The target was bacterial NADH-quinone oxidoreductase subunit C.

Target sequence: MAEEIAAGILKDKFPDSILAVSYFRGEETILVKREDIAEVCLFLRDHPELQFNYLTEVCGVDFPEREERFEVVYHLYSLKTYKRLRLKVRTEEEKPVPSVTSVWPTANWHEREVYDMFGVRFSGHPDLRRILMPEDFEKHPLRKDFPLFEESDL

Starting minibinder sequence: MSDYKYARRFEYYYSKDEKRRRFGQRLFLYQAKKLMKEGLSRKEARELVMQRFKDAAKNSKFYR

The predicted pose of the binder on its target:
């Protein structure tokens, strides 16, 4: 069933940065204070009992009814312990999320995709620009208010 | 770099999530429409875009 992976260790080290813990289908999910995400990720990578050394994916979610509308979800894996962990941060368009490219270089393209699709910015990213849409495209296609169908798309 | 974006477009195109799948299909049509403006028939343009998606997905480091 649900197994505690990192929540206790993180609450001990970062008592003010861990905002919530939940479990979905046996996976632990931790809501982290936006400003602390890079530091928390580095700790999770380097901690000898955890060693989350593989970033599987970074994705965005749009909750238009929230003041912090956007959620960034990090899927972590440990090649040593074989455990999975999800981290979440909440943000809005005007508040950048600290980049985790300094922790896992593979975050580079994932963060660009989240920026491209949702407009979330990543402070400290070495080259933040669109990757799927043309550079001059002005909208963010995975936002809920982006139209799914227009006659001109046919 | 270019392999990444075509591989992701392929993944969107076949996504089980409806919103992502519809977005991927719109990206496919957008690419095909650009080729038609360059002179390809509708059939030629769609076949070429799909081949680019498949080639990139087969070679993508993102999915490995």
């Amino acid at each position: 069933m649900a197994e505690e992976i990192a929540a206790g260790i993180l609450k001990d080290k970062f008592p003010d940065s861990i905002l919530a813990v939940s479990y979905f289908r046996g996976e632990e999910t931790i809501l982290v204070k936006r400003e602390d995400i890079a530091e928390v990720c580095l700790f999770l990578r380097d901690h000898p009992e955890l060693q989350f050394n593989y970033l599987t994916e970074v994705c965005g979610v749009d909750f238009p009814e929230r003041e912090e509308r956007f959620e960034v979800v990090y899927h972590l894996y440990s090649l040593k312990t074989y455990k999975r962990l999800r981290l979440k941060v909440r943000t809005e368009e005007e508040k950048p999320v600290p980049s985790v490219t300094s922790v896992w270089p593979t975050a580079n393209w994932h963060e660009r995709e989240v920026y491209d699709m949702f407009g979330v910015r990543f402070s400290g990213h070495p080259d933040l620009r669109r990757i799927l849409m043309p550079e001059d495209f002005e909208k963010h296609p995975l936002r809920k208010d982006f139209p799914l169908f227009e006659e001109s798309d046919l | 770099m270019s392999d990444y974006k075509y591989a992701r477009r392929f993944e969107y195109y076949y996504s089980k999530d409806e919103k992502r799948r519809r977005f991927g299909q719109r990206l496919f049509l957008y690419q095909a429409k650009k080729l038609m403006k360059e002179g390809l028939s509708r059939k030629e343009a769609r076949e070429l875009v799909m081949q680019r998606f498949k080639d990139a997905a087969k070679n993508s480091k993102f999915y490995r």

All structures and binding outcomes here were computed, and none was measured in an experiment.

## Mutant 1: p.Arg8Tyr

The starting design was the first incumbent, the design to beat. Its Arg8, in helix 1, formed salt bridges with the target's Glu57 and Glu113 and lay against Leu132. For p.Arg8Tyr, binding was expected to be weaker than the incumbent's. The mutant could not be placed on the target with confidence, probably because neutral tyrosine could not balance those acidic side chains.

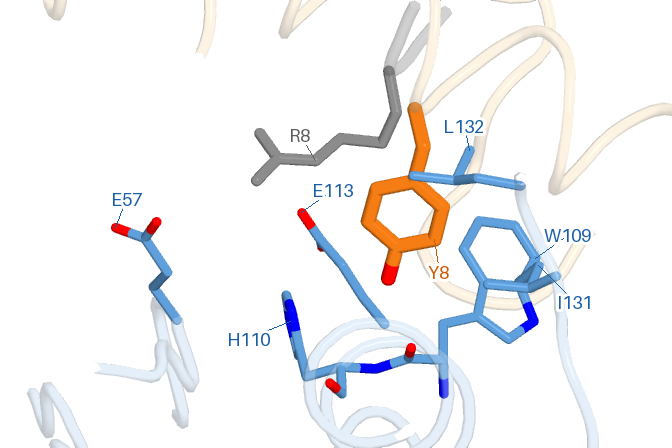
The p.Arg8Tyr site, with the old side chain in gray, the new one in orange, and target residues including Glu57, Glu113 and Leu132 in blue. These views use one predicted model apiece and draw its polar contacts as dashes; the text counts only contacts that most of the models share.

## Mutant 2: p.Tyr12Arg and p.Phe62Tyr

The binder's Tyr12, in helix 1, hydrogen-bonded to target Glu113 and nestled against Leu132 and Leu142, while its loop residue Phe62 touched target His110. With both mutations, predicted binding strength shrank. No reliable pose emerged. Arginine may have suited the leucines poorly, but the two mutations' effects could not be separated.

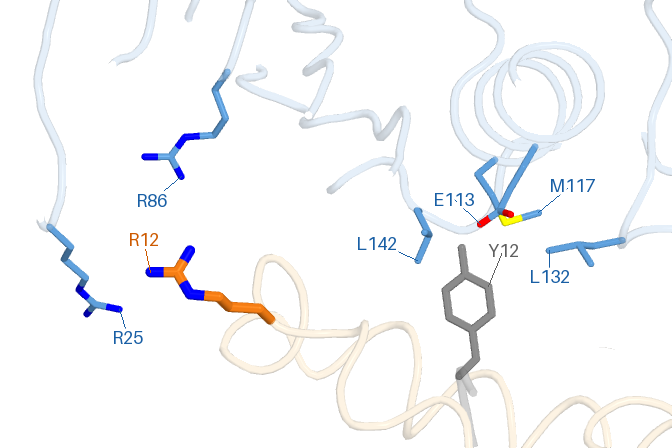
The p.Tyr12Arg mutation, overlaid on the earlier pose, near target Glu113, Leu132 and Leu142.

## Mutant 3: p.Lys19Val

In binder helix 2, Lys19 ran along the target's Leu142 and Leu148 and hydrogen-bonded to the backbone of Arg143. The modelled interaction suffered with p.Lys19Val, and the binder's placement became uncertain. Valine presumably lacked both the reach and the side-chain donor to engage this target loop.

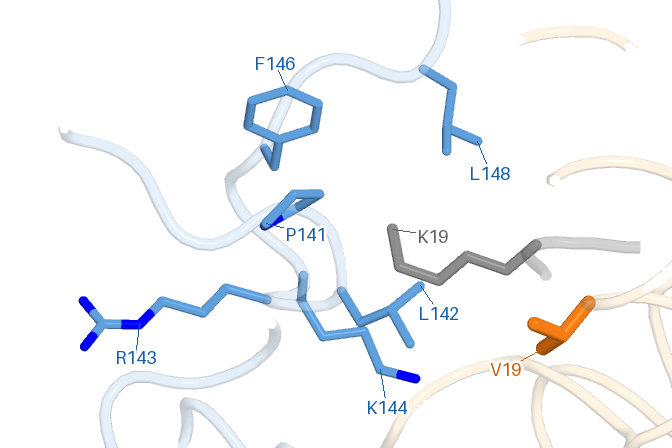
The p.Lys19Val mutation, overlaid on the earlier pose, near target Leu142, Arg143 and Leu148.

## Mutant 4: p.Tyr4Glu

Tyr4, early in binder helix 1, rested on target Trp109 and Ile131 and hydrogen-bonded to Glu113. With p.Tyr4Glu in place, the binder was predicted to underperform the incumbent. There was no trustworthy complex to inspect, but losing the ring and bringing a negative charge toward Glu113 were both plausible costs.

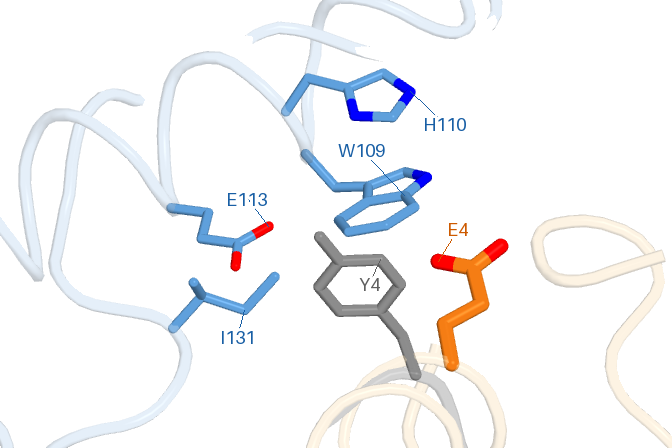
The p.Tyr4Glu site with target Trp109, His110, Glu113 and Ile131.

## Mutant 5: p.Tyr12Val

This mutation changed only the binder's Tyr12, the partner of target Glu113, Leu132 and Leu142. The takeaway for p.Tyr12Val was that computed binding deteriorated. The pose was unresolved. Valine kept some hydrophobic character, but it offered no hydroxyl and was probably too short to span the leucines.

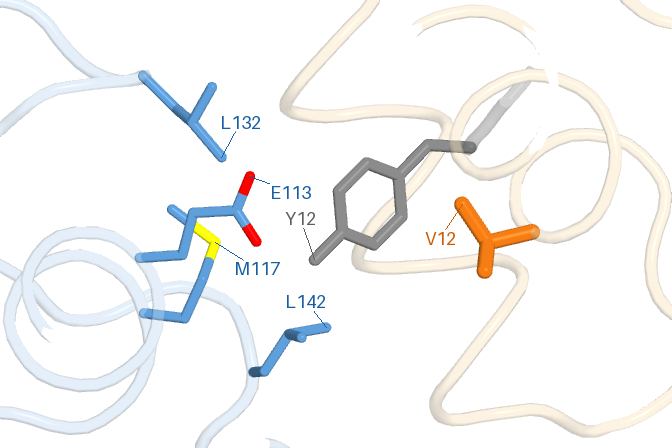
The p.Tyr12Val site with target Glu113, Met117, Leu132 and Leu142.

## Mutant 6: p.Met1Trp and p.Tyr12Phe

The binder's N-terminal Met1 leaned on target Trp109, and its Tyr12 hydrogen-bonded to target Glu113. In the model, this pair of mutations appeared to leave the binder worse at binding, with no dependable placement. Phenylalanine's missing hydroxyl could have been responsible, but so could the bulky new tryptophan.

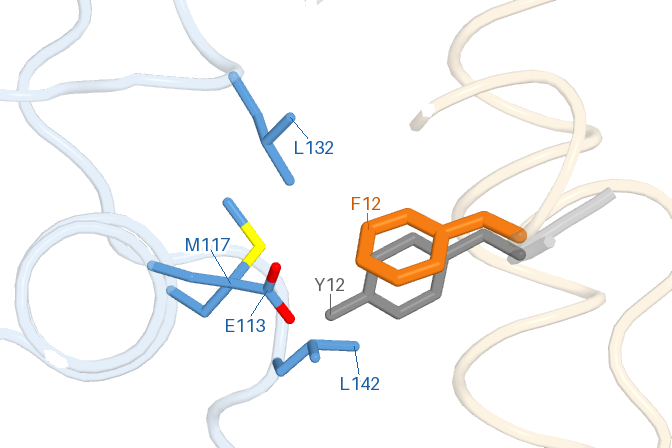
The p.Tyr12Phe site with target Glu113, Met117, Leu132 and Leu142.

## Mutant 7: p.Leu27Phe

Leu27, in binder helix 2, sat against target Met133. The p.Leu27Phe mutant was expected to bind more weakly than the incumbent. Its contacts could not be read reliably. Since both side chains were hydrophobic, the ring's size or shape was the likelier problem.

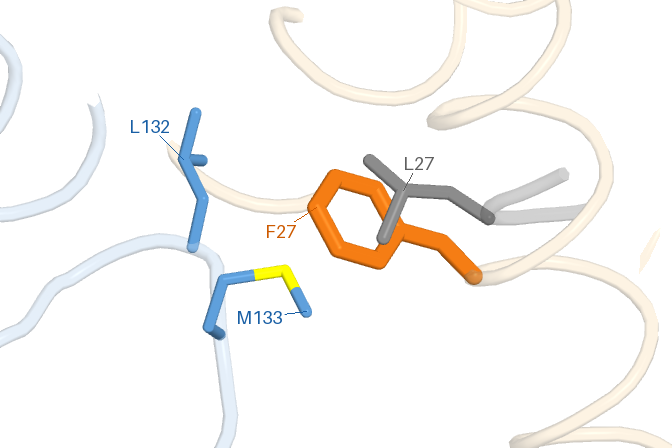
The p.Leu27Phe site with target Leu132 and Met133.

## Mutant 8: p.Tyr12Glu and p.Phe62Tyr

Here the binder's Tyr12, beside target Glu113, Leu132 and Leu142, became acidic, and its Phe62, beside target His110, gained a hydroxyl. Predicted binding strength fell, and no convincing pose was found. Repulsion from Glu113 was a reasonable suspect, although neither mutation was tested alone.

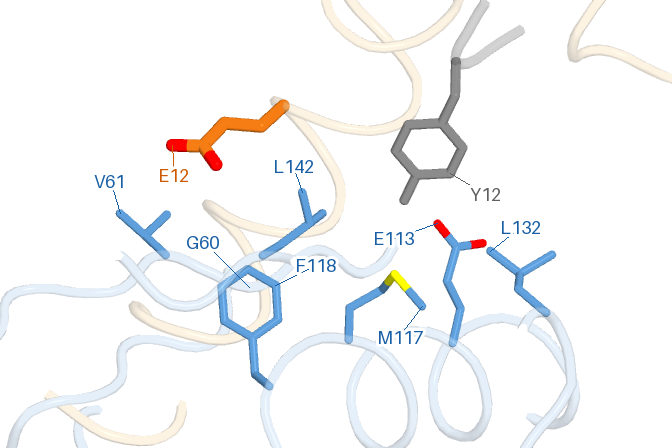
The p.Tyr12Glu mutation, overlaid on the earlier pose, near target Glu113, Leu132 and Leu142.

## Mutant 9: p.Phe23Glu

Phe23, in binder helix 2, contacted the target's Met117, Met133, Pro141 and Leu142. The computed interaction suffered with p.Phe23Glu, leaving the binding geometry in doubt. This oily patch probably offered a carboxylate nothing in return for shedding its water.

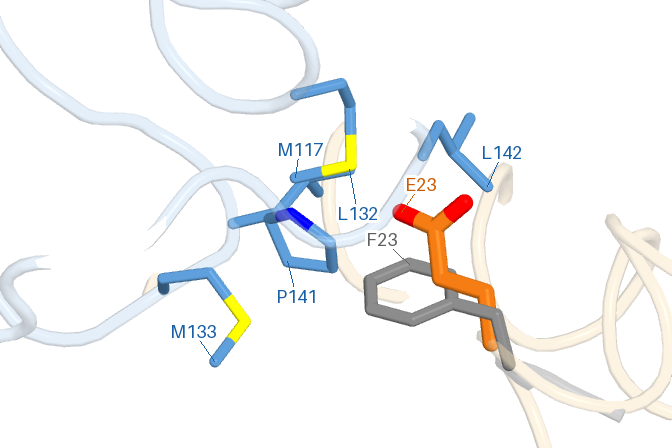
The p.Phe23Glu mutation, overlaid on the earlier pose, near target Met117, Met133, Pro141 and Leu142.

## Mutant 10: p.Arg22Ser and p.Phe23Val

Two neighbours in binder helix 2 became smaller: Arg22, which only grazed target Leu148, and Phe23, on the hydrophobic patch. With both mutations in place, the binder was predicted to outperform the incumbent by a wide margin, and it became the new incumbent.

Ser22 met target Leu148 and hydrogen-bonded to the backbone of Phe149, while Val23 retained only target Pro141 and Leu142. Elsewhere, the binder's Tyr12, Glu18 and Gln25 gained contacts with target Met117, Leu148 and Phe149, respectively. Smaller side chains may have let the helix and the target loop fit together more closely, though neither mutation could be credited alone.

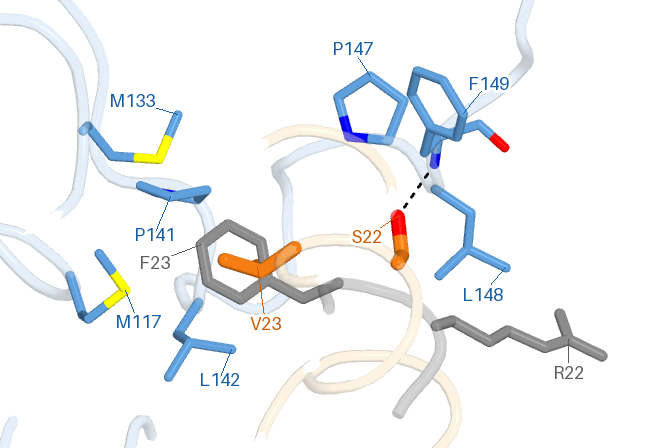
The p.Arg22Ser and p.Phe23Val sites with target Pro141, Leu142, Leu148 and Phe149.

## Mutant 11: p.Arg26Phe

In the new incumbent, Arg26 of helix 2 lay against target Met133, Phe137, Phe146 and Phe149 and formed a salt bridge with Asp153. The verdict on p.Arg26Phe was that predicted binding deteriorated sharply. No credible pose remained, suggesting that this particular design relied on the arginine's salt bridge or packing.

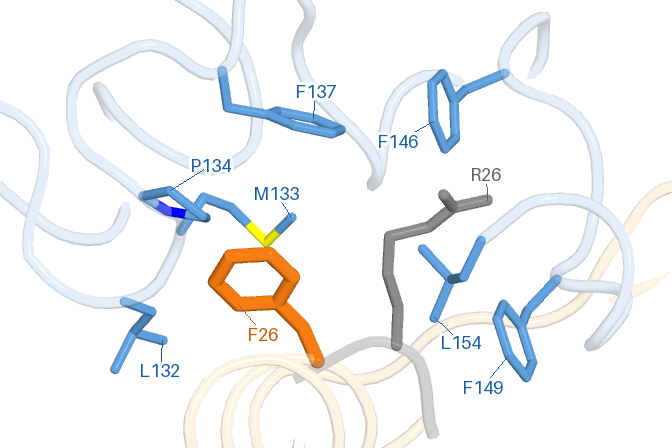
The p.Arg26Phe mutation, overlaid on the earlier pose, near target Met133, Phe137, Phe146 and Phe149.

## Mutant 12: p.Leu29Lys

Leu29, further along binder helix 2, touched Phe149, Glu151 and Leu154 near the target's C-terminus. In the model, p.Leu29Lys appeared to make a poorer binder. Lys29 merely brushed target Glu150 and Glu151, and binder Gln25 lost its contact with target Phe149. The nearby negative charges apparently did not repay the lost hydrophobic packing.

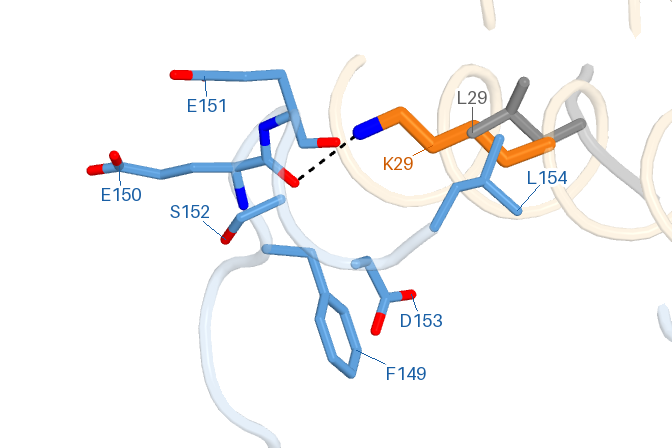
The p.Leu29Lys site with target Phe149, Glu150, Glu151 and Leu154.

## Mutant 13: p.Arg8Phe

The binder's Arg8 still paired with target Glu57 and Glu113 and touched Leu132. For p.Arg8Phe, expected binding was weaker than the incumbent's. The ring settled against target Trp109, Ile131 and Leu132, but the salt bridges vanished, as did binder Tyr4's hydrogen bond to Glu113. As with tyrosine, an aromatic ring seemed a poor substitute for positive charge.

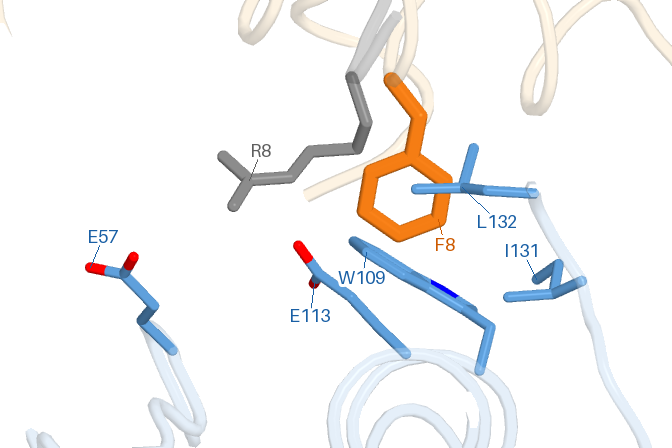
The p.Arg8Phe site with target Glu57, Trp109, Glu113, Ile131 and Leu132.

## Mutant 14: p.Arg9Met

Arg9, in binder helix 1, donated a hydrogen bond to the backbone of target Leu132. With p.Arg9Met, predicted binding strength grew, and the mutation joined p.Arg22Ser and p.Phe23Val in the incumbent. Met9 packed against Leu132 instead. Covering that leucine was perhaps worth more than a hydrogen bond that water could also supply.

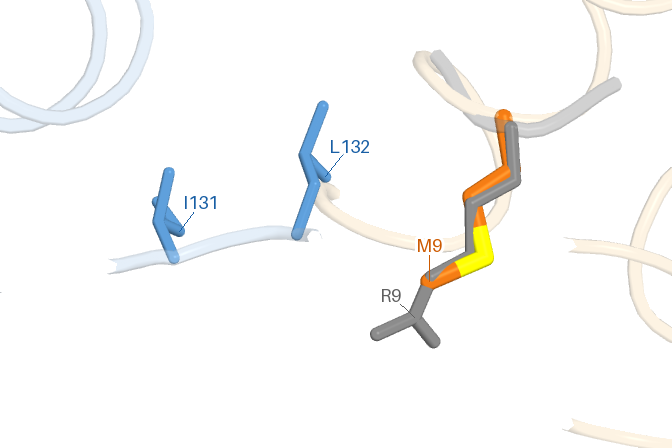
The p.Arg9Met site with target Ile131 and Leu132.

## Mutant 15: p.Arg42Lys

Arg42, in binder helix 3, made only glancing contact with target Leu154. The modelled interaction was essentially unaffected by p.Arg42Lys, so the incumbent stayed. Lys42 found no lasting partner on the target, consistent with a peripheral position.

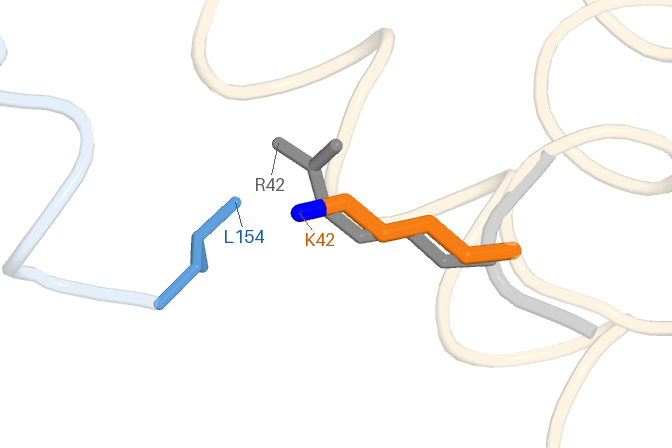
The p.Arg42Lys site with target Leu154.

## Mutant 16: p.Arg8Lys

The binder's Arg8, salt-bridged to target Glu57 and Glu113, was exchanged for lysine. With p.Arg8Lys in place, the binder roughly matched the incumbent in predicted binding, and the mutation was not kept. Lys8 lost the bridge to Glu57 but held the one to Glu113 and the contact with target Leu132. Set beside the aromatic mutants, this suggested that a positive charge near Glu113 mattered most.

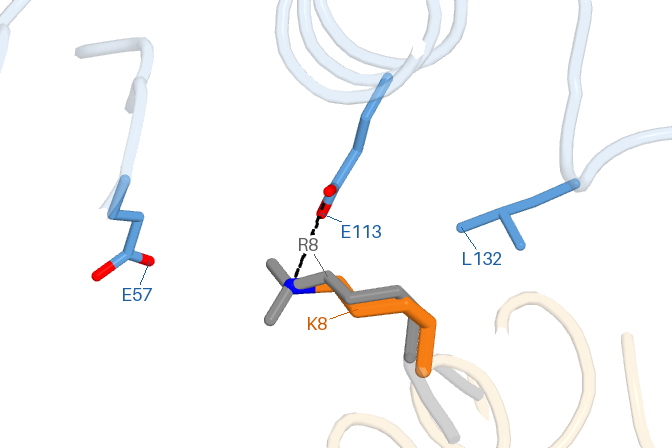
The p.Arg8Lys site with target Glu57, Glu113 and Leu132.

## Mutant 17: p.Glu18Phe

Glu18, early in binder helix 2, rested on target Leu148. The upshot of p.Glu18Phe was that computed binding held about steady, leaving the incumbent in place. Phe18 touched the same leucine, and binder Arg64 gained a contact with target Tyr54. The contacts did not explain why the more hydrophobic pairing brought no benefit.

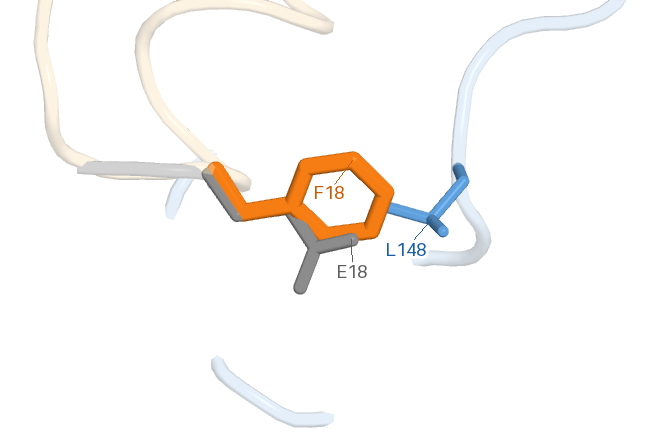
The p.Glu18Phe site with target Leu148.

## Mutant 18: p.Arg26Phe

In the incumbent carrying Met9, Arg26 lay against target Phe146 and Phe149, with no salt bridge to Asp153. In this model, p.Arg26Phe appeared to leave the binder better at binding, and it was carried forward.

Phe26 contacted target Met133, Pro134, Phe149 and Leu154. The binder's Met1 and Lys19 picked up target Trp109 and Leu148, respectively, while its Gln25 lost target Phe149. The same mutation had fared very badly in mutant 11, which differed only at position 9. Perhaps Met9 shifted the binder's seating so that the arginine became dispensable and a ring could use the hydrophobic surroundings.

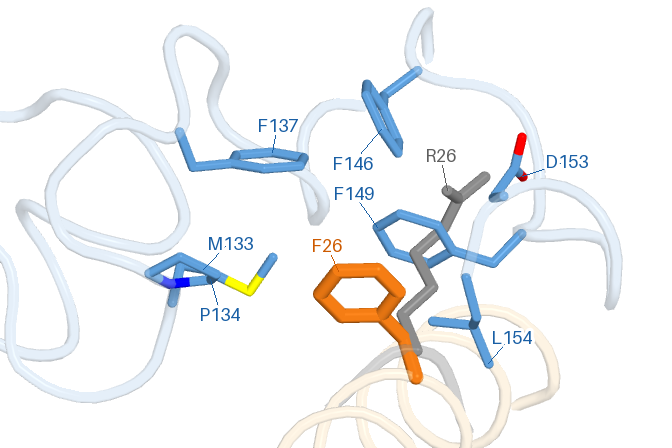
The p.Arg26Phe site with target Met133, Pro134, Phe149 and Leu154.

## Mutant 19: p.Gln25Arg

Gln25, in binder helix 2, now had no persistent contact with the target. For p.Gln25Arg, binding was expected to be on par with the incumbent's, and the mutation was not adopted. Arg25 only skimmed target Glu151, probably too loosely for the opposite charges to help.

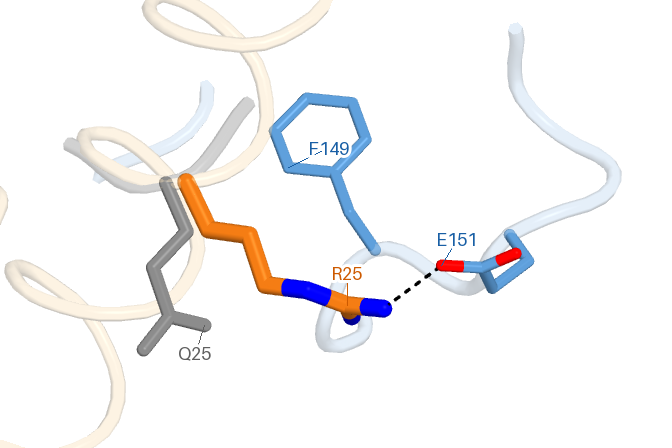
The p.Gln25Arg site with target Phe149 and Glu151.

## What the predictions favored

The best design was mutant 18, carrying p.Arg9Met, p.Arg22Ser, p.Phe23Val and p.Arg26Phe. Its interface was modelled with confidence, and its predicted binding was far better than the starting design's.

Final sequence: MSDYKYARMFEYYYSKDEKRRSVGQFLFLYQAKKLMKEGLSRKEARELVMQRFKDAAKNSKFYR

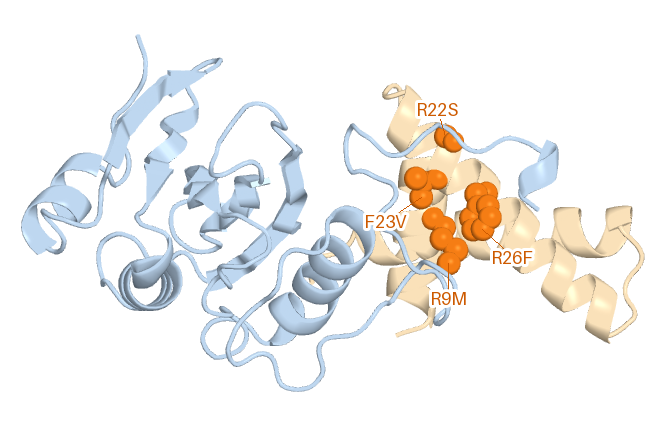
The final complex, with the target in pale blue, the binder in pale orange and the mutated side chains as orange spheres.

On binder helix 1, the predictions favored polar partners for target Glu113, surrounded by hydrophobic packing. That meant arginine or lysine at position 8, tyrosines at 4 and 12, and methionine at 9 against target Leu132.

On binder helix 2, they favored Lys19 and Ser22, which hydrogen-bonded to the target's loop backbone, with Ser22 tested only alongside the compact Val23. Leucines at 27 and 29 suited target Met133 and Leu154. Phenylalanine at 26 helped only with Met9 present, a reason to retest mutations when the background changes.

The changes to avoid, by these predictions, were aromatic rings at binder position 8, glutamate at 4 or 23, valine at 12 or 19, phenylalanine at 27 and lysine at 29.